Client: The target is a bacterial putative restriction endonuclease domain-containing protein.

Target sequence: MAKNLPHFFQIRMTGPSINHSYLCKRIIVEIEKTGKWEAWTELTLNIEGGLVPDIAVYRSGALKPDFAEDKIRCDILPVIAVEIVSPSQSVHELMIKAGKFLKAGIPAVWTVEPYGGVIYISTPEERHVVVAEAVQSQGVELDFAAIFGKTA

Starting minibinder: NKQKIKINIKHKLIDGAEKEPKVQELIDELRKRVDELNNDESLTSDEALLEIAIVTFETAIKLARLAKFESLEIRLRPKEN

Here is the predicted structure of the unmutated complex.
């Protein structure tokens, strides 16, 4: 009898790719360059029972770790939630998730599609799309052209 | 009653590049789809915005893969009150 792997093993095998992980790393480094902002990864926000953006951007010092007493969910909202599109995610899912972050009071959501270099910026006032250009939102600046190596 | 969405599209191909006919076709299709969604009375304002956001993002991805842009920018805003 041919045995398939249990479903939970198959789910585990769909973790983040090299490209996804690289983009998270680069975005964090670039955001933190000035010292004004801190970029936190895989942080559970206390929104709808626990939503997790790929990156949550805070003003420096807004969050502090406490290795004596941990908190499972963060009650402090970031100034930007960043989502990096993976092959397993649909645009539909990502746009719904962006709406949830905005409704919760996060002032901006950046949804990054890395293969086209497309950045979708969602705010309460507008939706704004650019291709591999520098973006600015909430005082946070990031040069996605530099991150994607857009030279040809 | 329904809040309609205005779309603004600006683009410039890399200097010296010839226009790709498919670029304008995709832009025209996007504008047409936005108009259809704005006028679709079966959709609420929130449902229409979601569908417009989806098709806009998908179209931007197609454009970015089709041609080399010096710049491409799309803005979605509520139409004037």
């Amino acid at each position: 009898m041919a045995k398939n792997l249990p479903h939970f093993f198959q789910i585990r095998m769909t973790g983040p790719s090299i490209n996804h992980s690289y983009l998270c790393k680069r975005i964090i480094v670039e955001i933190e360059k000035t010292g004004k902002w801190e970029a936190w990864t895989e942080l559970t926000l206390n929104i709808e029972g626990g939503l997790v953006p790929d990156i949550a951007v805070y003003r420096s010092g807004a969050l502090k770790p406490d290795f004596a007493e941990d908190k499972i969910r963060c009650d402090i909202l970031p100034v930007i939630a960043v989502e990096i599109v993976s092959p397993s995610q649909s645009v539909h899912e990502l746009m719904i998730k962006a709406g949830k972050f905005l409704k919760a009071g996060i002032p901006a959501v950046w949804t990054v599609e890395p293969y086209g270099g497309v950045i979708y910026i969602s705010t309460p006032e507008e939706r704004h799309v650019v291709v591999a250009e520098a973006v600015q939102s909430q005082g946070v600046e990031l040069d996605f052209a530099a991150i994607f190596g857009k030279t040809a | 009653n329904k809040q309609k969405i205005k779309i603004n599209i600006k683009h410039k191909l890399i200097d010296g590049a010839e226009k790709e006919p498919k670029v304008q076709e995709l832009i025209d299709e996007l504008r047409k789809r936005v108009d259809e969604l704005n006028n679709d009375e079966s959709l609420t304002s929130d449902e229409a915005l979601l569908e417009i956001a989806i098709v806009t993002f998908e179209t931007a991805i197609k454009l970015a893969r089709l041609a080399k842009f010096e710049s491409l920018e799309i803005r979605l805003r509520p139409k004037e009150n």

Consultant: All structures and binding outcomes here are predictions, with no experimental measurements behind them.

Client: Does Phe57Leu + Ile61Phe + Leu76Val leave the binder's predicted affinity intact?

Consultant: No, predicted affinity drops, so the starting design remains our template. Phe57, on the binder's second helix, nestles among target Val85, Val91, Met95, Thr111, Glu113, Val118 and Tyr120. Leucine reaches only Val91, Met95 and Tyr120. Phe61 adds contact with target Val91, and Val76 preserves the strand's contacts with target Arg127. Poorer filling at 57 is a plausible cause, though not isolated here.

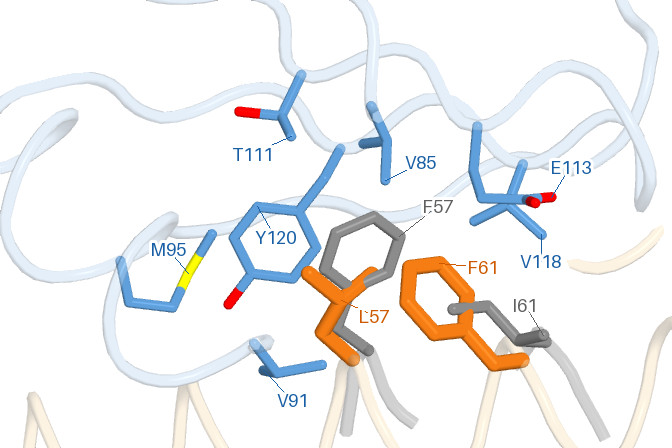
Phe57Leu and Ile61Phe near target Val91, Met95 and Tyr120, with old side chains gray, new ones orange and target residues blue. Each close-up shows one of several predicted models, with close polar atoms joined by dashes; the discussion ignores those that don't recur across predictions.

Client: Is Leu49Tyr + Thr56Arg + Phe69Glu predicted to bind less well than the template?

Consultant: Yes, far weaker binding is predicted. In the binder's helix, Leu49 rests against target Arg127 and Thr56 grazes target Val129, while loop residue Phe69 has no lasting contact. The variant has no reliable bound arrangement, so contacts cannot identify the culprit.

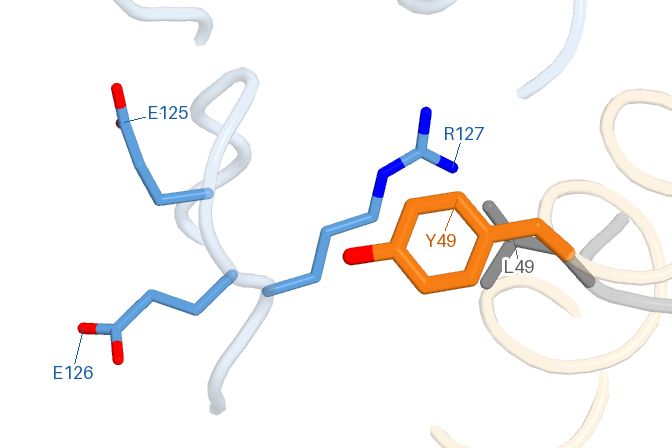
Leu49Tyr beside target Glu125, Glu126 and Arg127.

Client: Does Lys32Ala make this a better binder?

Consultant: No, it's predicted to be no different. Neither side chain at this position in the binder's first helix engages the target consistently.

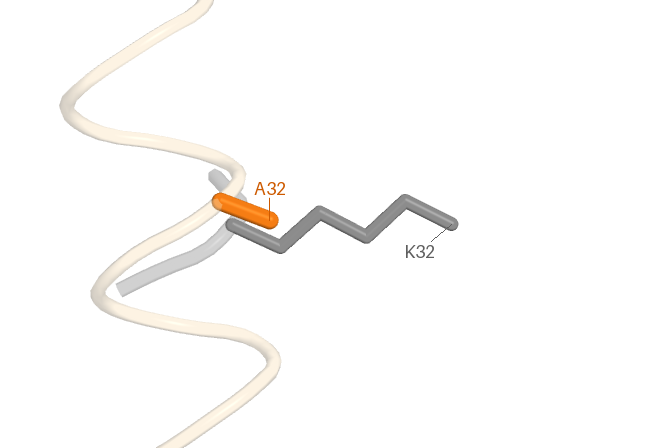
Lys32Ala, with no target residue close enough to draw.

Client: Should I expect Phe69Ala to boost binding?

Consultant: No, expect a decline. The binder's Phe69 has no stable target contact and alanine only brushes target Val131, so the interface doesn't explain it. The ring may support the binder's own fold.

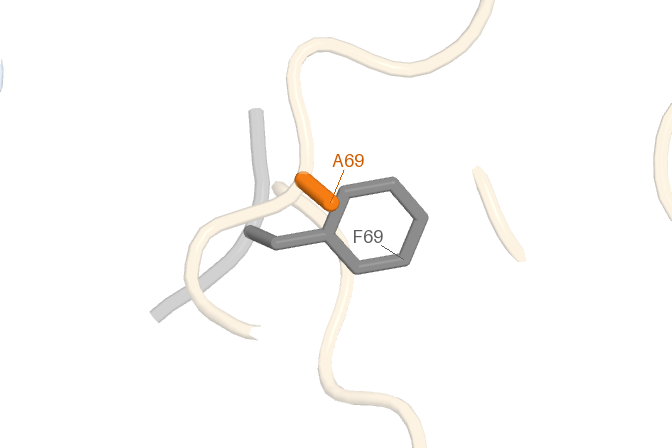
Phe69Ala, with no target residue within drawing range.

Client: What is the expected binding outcome of Ile54Leu + Phe57Tyr + Arg77Leu?

Consultant: Greatly diminished binding is expected. Binder positions 54 and 57 both lose target Met95, and Tyr57 also loses target Val85 and Thr111. On the binder's second strand, Leu77 still touches target Glu126 but cannot keep arginine's salt bridge. Tyrosine's hydroxyl may suit the largely nonpolar pocket poorly, though any of these replacements could contribute.

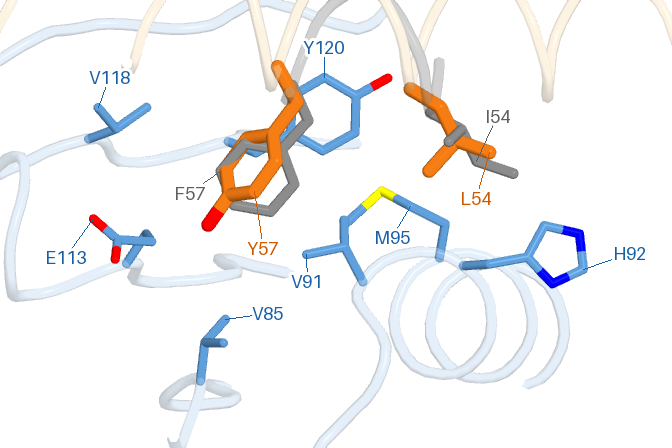
Phe57Tyr and Ile54Leu near target Val91, His92, Met95 and Tyr120.

Client: Which better describes Glu70Thr in the predictions: a stronger binder than the template, or a weaker one?

Consultant: Neither; it is modelled to bind equivalently. Both side chains at this binder strand position merely skim target Glu133, so the charge seems unimportant.

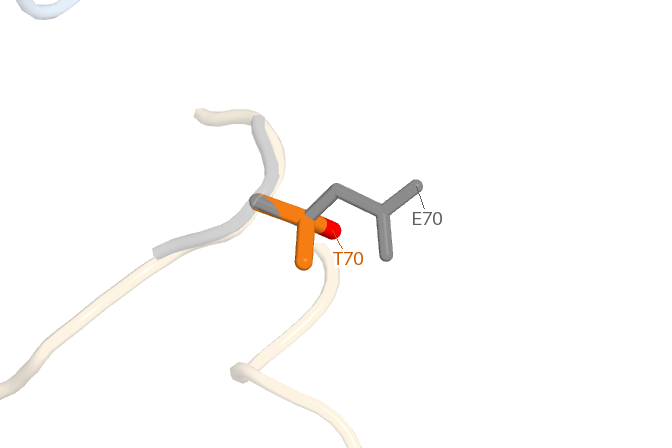
Glu70Thr, with no target residue near enough to show.

Client: Does Glu29Gln leave computed affinity intact?

Consultant: Yes, predicted affinity is intact. This removes a charge from the binder's first helix, where neither residue has a persistent target partner.

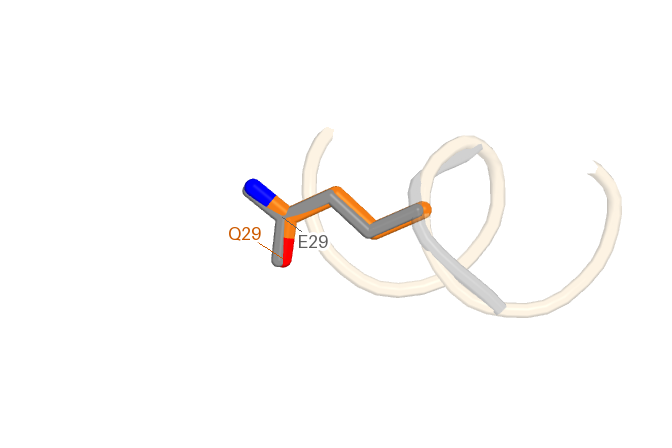
Glu29Gln, with no target residue close enough to draw.

Client: Is weaker binding expected from Ala64Ser?

Consultant: No, comparable binding is expected. Serine on the binder's second helix sits against target Gly116 and Val131 just as alanine does, apparently being small enough to fit.

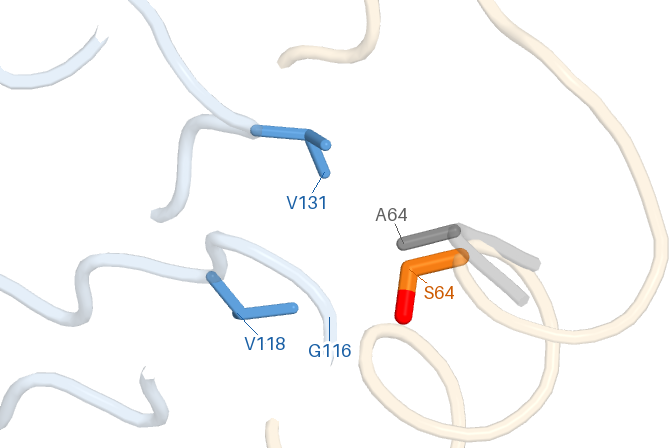
Ala64Ser beside target Gly116, Val118 and Val131.

Client: Does Ile54Tyr improve the binder?

Consultant: No, predicted binding is about the same. Tyrosine keeps isoleucine's contacts with Val91 and His92 on the target's helix but loses Met95. Binder Glu51 gains a hydrogen bond to target His92, which may compensate.

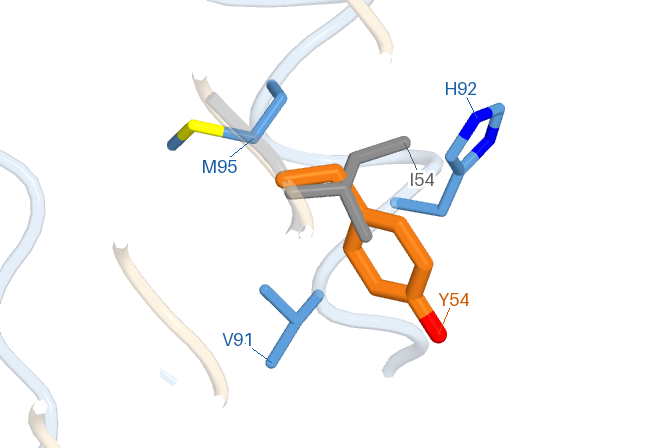
Ile54Tyr beside target Val91, His92 and Met95.

Client: Should I expect a boost from Phe57Ile?

Consultant: No, expect a decline. Of the target residues surrounding the binder's phenylalanine, isoleucine touches only Val91 and Tyr120. This lone replacement suggests that hydrophobicity is not enough: the pocket seems to need the ring's size and shape.

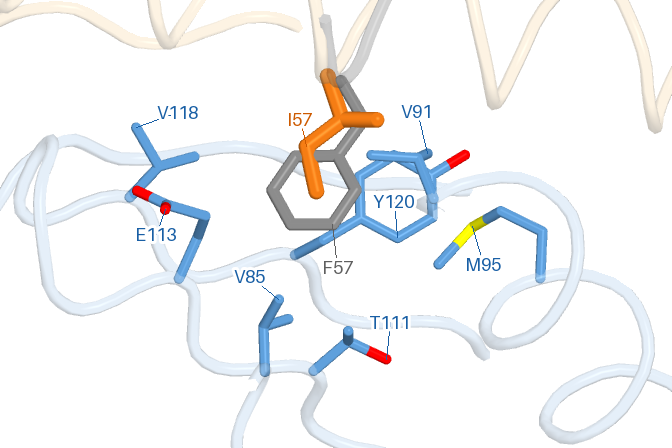
Phe57Ile among target Val85, Val91, Met95, Thr111, Glu113, Val118 and Tyr120.

Client: What is the expected outcome of Asp46Glu?

Consultant: Binding is expected to be unchanged. This position in the binder's second helix keeps its charge, and the longer side chain still finds no regular target partner.

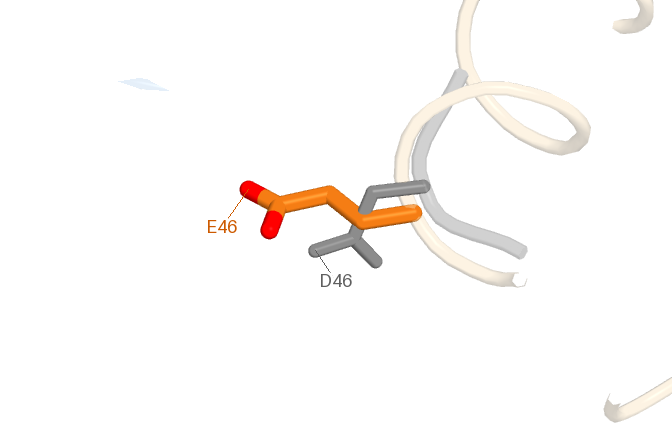
Asp46Glu, with no target residue within drawing range.

Client: Is Ile5Phe + Ile54Thr + Lys79Ile modelled as stronger or weaker than the template?

Consultant: It is predicted to be a stronger binder, and becomes the new template. Binder positions 5, in the first strand, and 79, in a loop, have no sustained target contact before or after. Thr54 keeps target Val91 and His92 but loses Met95. Binder Leu50 now also touches target His92, while binder Glu51 and the Ala53 backbone gain hydrogen bonds to target His92 and Tyr120, respectively. Both bonds also appear with Ile54Tyr without a predicted benefit, so neither they nor any single replacement can take the credit.

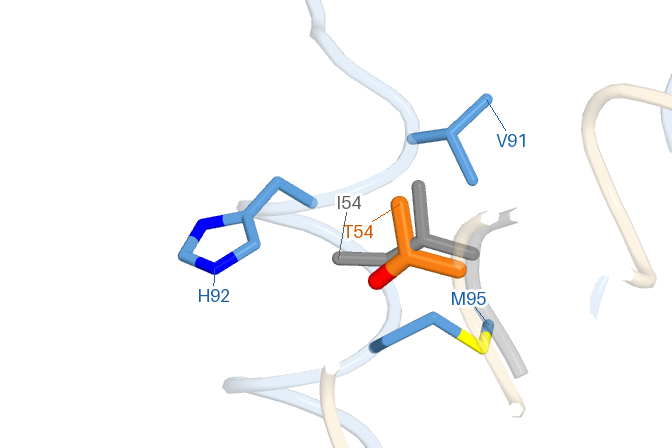
Ile54Thr beside target Val91, His92 and Met95.

Client: Does Ala53Lys leave the new template's predicted affinity intact?

Consultant: No, computed affinity drops. Alanine on the binder's second helix touches target Met95. Lysine also packs against target Tyr120 and Arg127, but brings its positive charge close to that arginine, where repulsion likely outweighs the extra packing. Binder Glu73 and Arg75 also lose their hydrogen bonds to target His128.

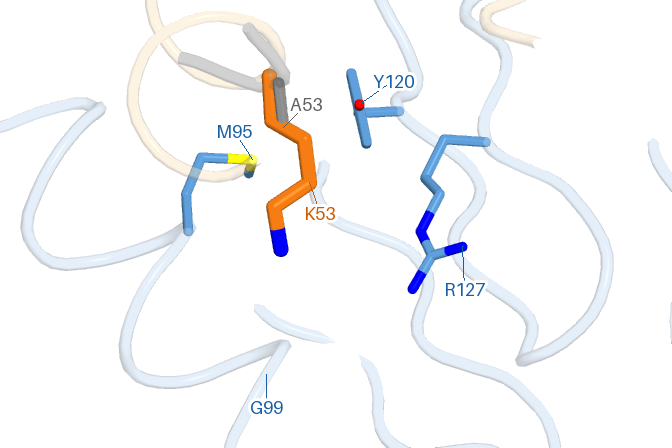
Ala53Lys near target Met95, Gly99, Tyr120 and Arg127.

Client: Would Ser71Gly + Leu72Glu + Ile74Arg be expected to bind less well?

Consultant: Yes, much weaker binding is predicted. In the template, the binder's second strand pairs with a target strand: Leu72 with Val131 and Ile74 with Val129, through backbone hydrogen bonds and nonpolar packing. Those contacts vanish, as does binder Ser71's faint touch on target Glu133, and the binder shifts. Charges probably suit these valines poorly, though glycine could also loosen the strand.

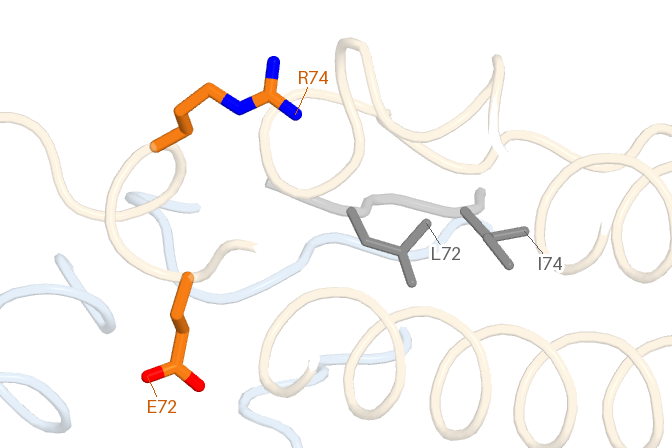
Leu72Glu and Ile74Arg, with the old binder overlaid on the new pose and no target residue close enough to draw.

Client: Does Leu50Val + Arg65Tyr + Leu76Ile make a better binder?

Consultant: No, it's no different in the predictions. On the binder's helix, Val50 keeps target His92 but loses Met95 and Ile96. Tyr65 trades arginine's salt bridge with target Glu113 for a hydrogen bond and adds packing on target Tyr115 and Gly116. Ile76 preserves the strand's contacts with target Arg127. Gains and losses may cancel.

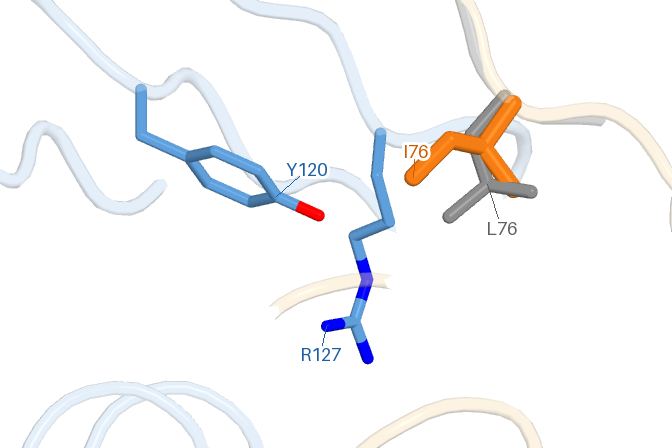
Leu76Ile beside target Tyr120 and Arg127.

Client: Should I expect Arg77Val to boost binding?

Consultant: No, expect no change. Valine gives up the binder arginine's packing and salt bridge with target Glu126, so that pair seems dispensable, perhaps because binder Arg75 also pairs with this glutamate.

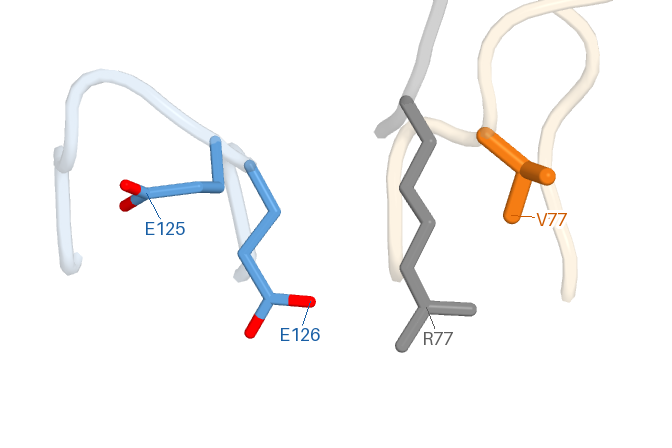
Arg77Val near target Glu125 and Glu126.

Client: What is the expected outcome of Ala64Gly + Glu73Ser + Leu76Val?

Consultant: Predicted binding is about unchanged. The binder's Gly64 loses target Val131 and hardly meets Gly116. Ser73 keeps a hydrogen bond to target His128 without glutamate's packing, and Val76 retains its packing and backbone bond with target Arg127. Smaller residues seem tolerable here while the strands stay paired.

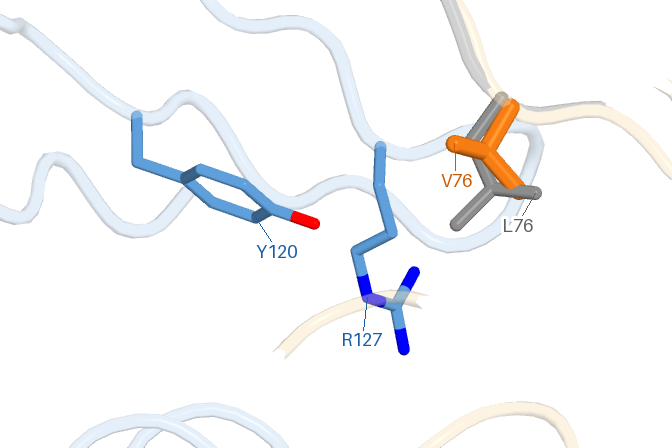
Leu76Val beside target Tyr120 and Arg127.

Client: Which better describes Ala53Asp in the predictions: stronger than the template, or weaker?

Consultant: Stronger, by prediction, so it is carried forward. The binder's aspartate keeps alanine's contact with target Met95, packs against target Tyr120 and Arg127, hydrogen-bonds to the tyrosine and forms a salt bridge with the arginine. Lysine reaches the same neighbors yet fares worse, which points to complementary charge as the reason.

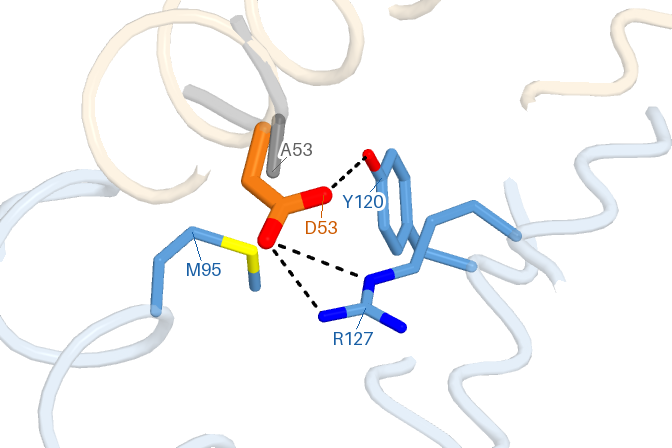
Ala53Asp beside target Met95, Tyr120 and Arg127.

Client: Which design is best overall?

Consultant: The predicted best is the starting design with Ile5Phe + Ala53Asp + Ile54Thr + Lys79Ile.

Final sequence: NKQKFKINIKHKLIDGAEKEPKVQELIDELRKRVDELNNDESLTSDEALLEIDTVTFETAIKLARLAKFESLEIRLRPIEN

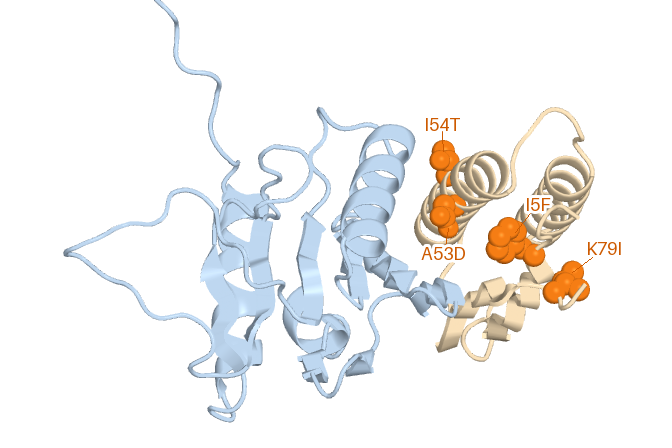
The final complex, with the target pale blue, the binder pale orange and side chains that differ from the start as orange spheres.

Client: What does this target want from a binder?

Consultant: The predictions favor a helix and a strand working together. On the binder's helix, they favor phenylalanine at 57, filling the pocket around target Val91, Met95, Val118 and Tyr120, and aspartate at 53, facing target Tyr120 and Arg127. On the binder's strand, they favor nonpolar residues at 72 and 74 against target Val131 and Val129, with backbone pairing continuing through 76, where leucine, isoleucine or valine fits. Binder positions 54, 64 and 77 tolerate some variation.

They disfavor a positive charge at binder position 53, smaller aliphatic residues at 57 and the loss of Phe69, despite its lack of lasting target contact. Tyrosine at 57 and charges at 72 and 74 also look risky, although those appear only alongside other replacements.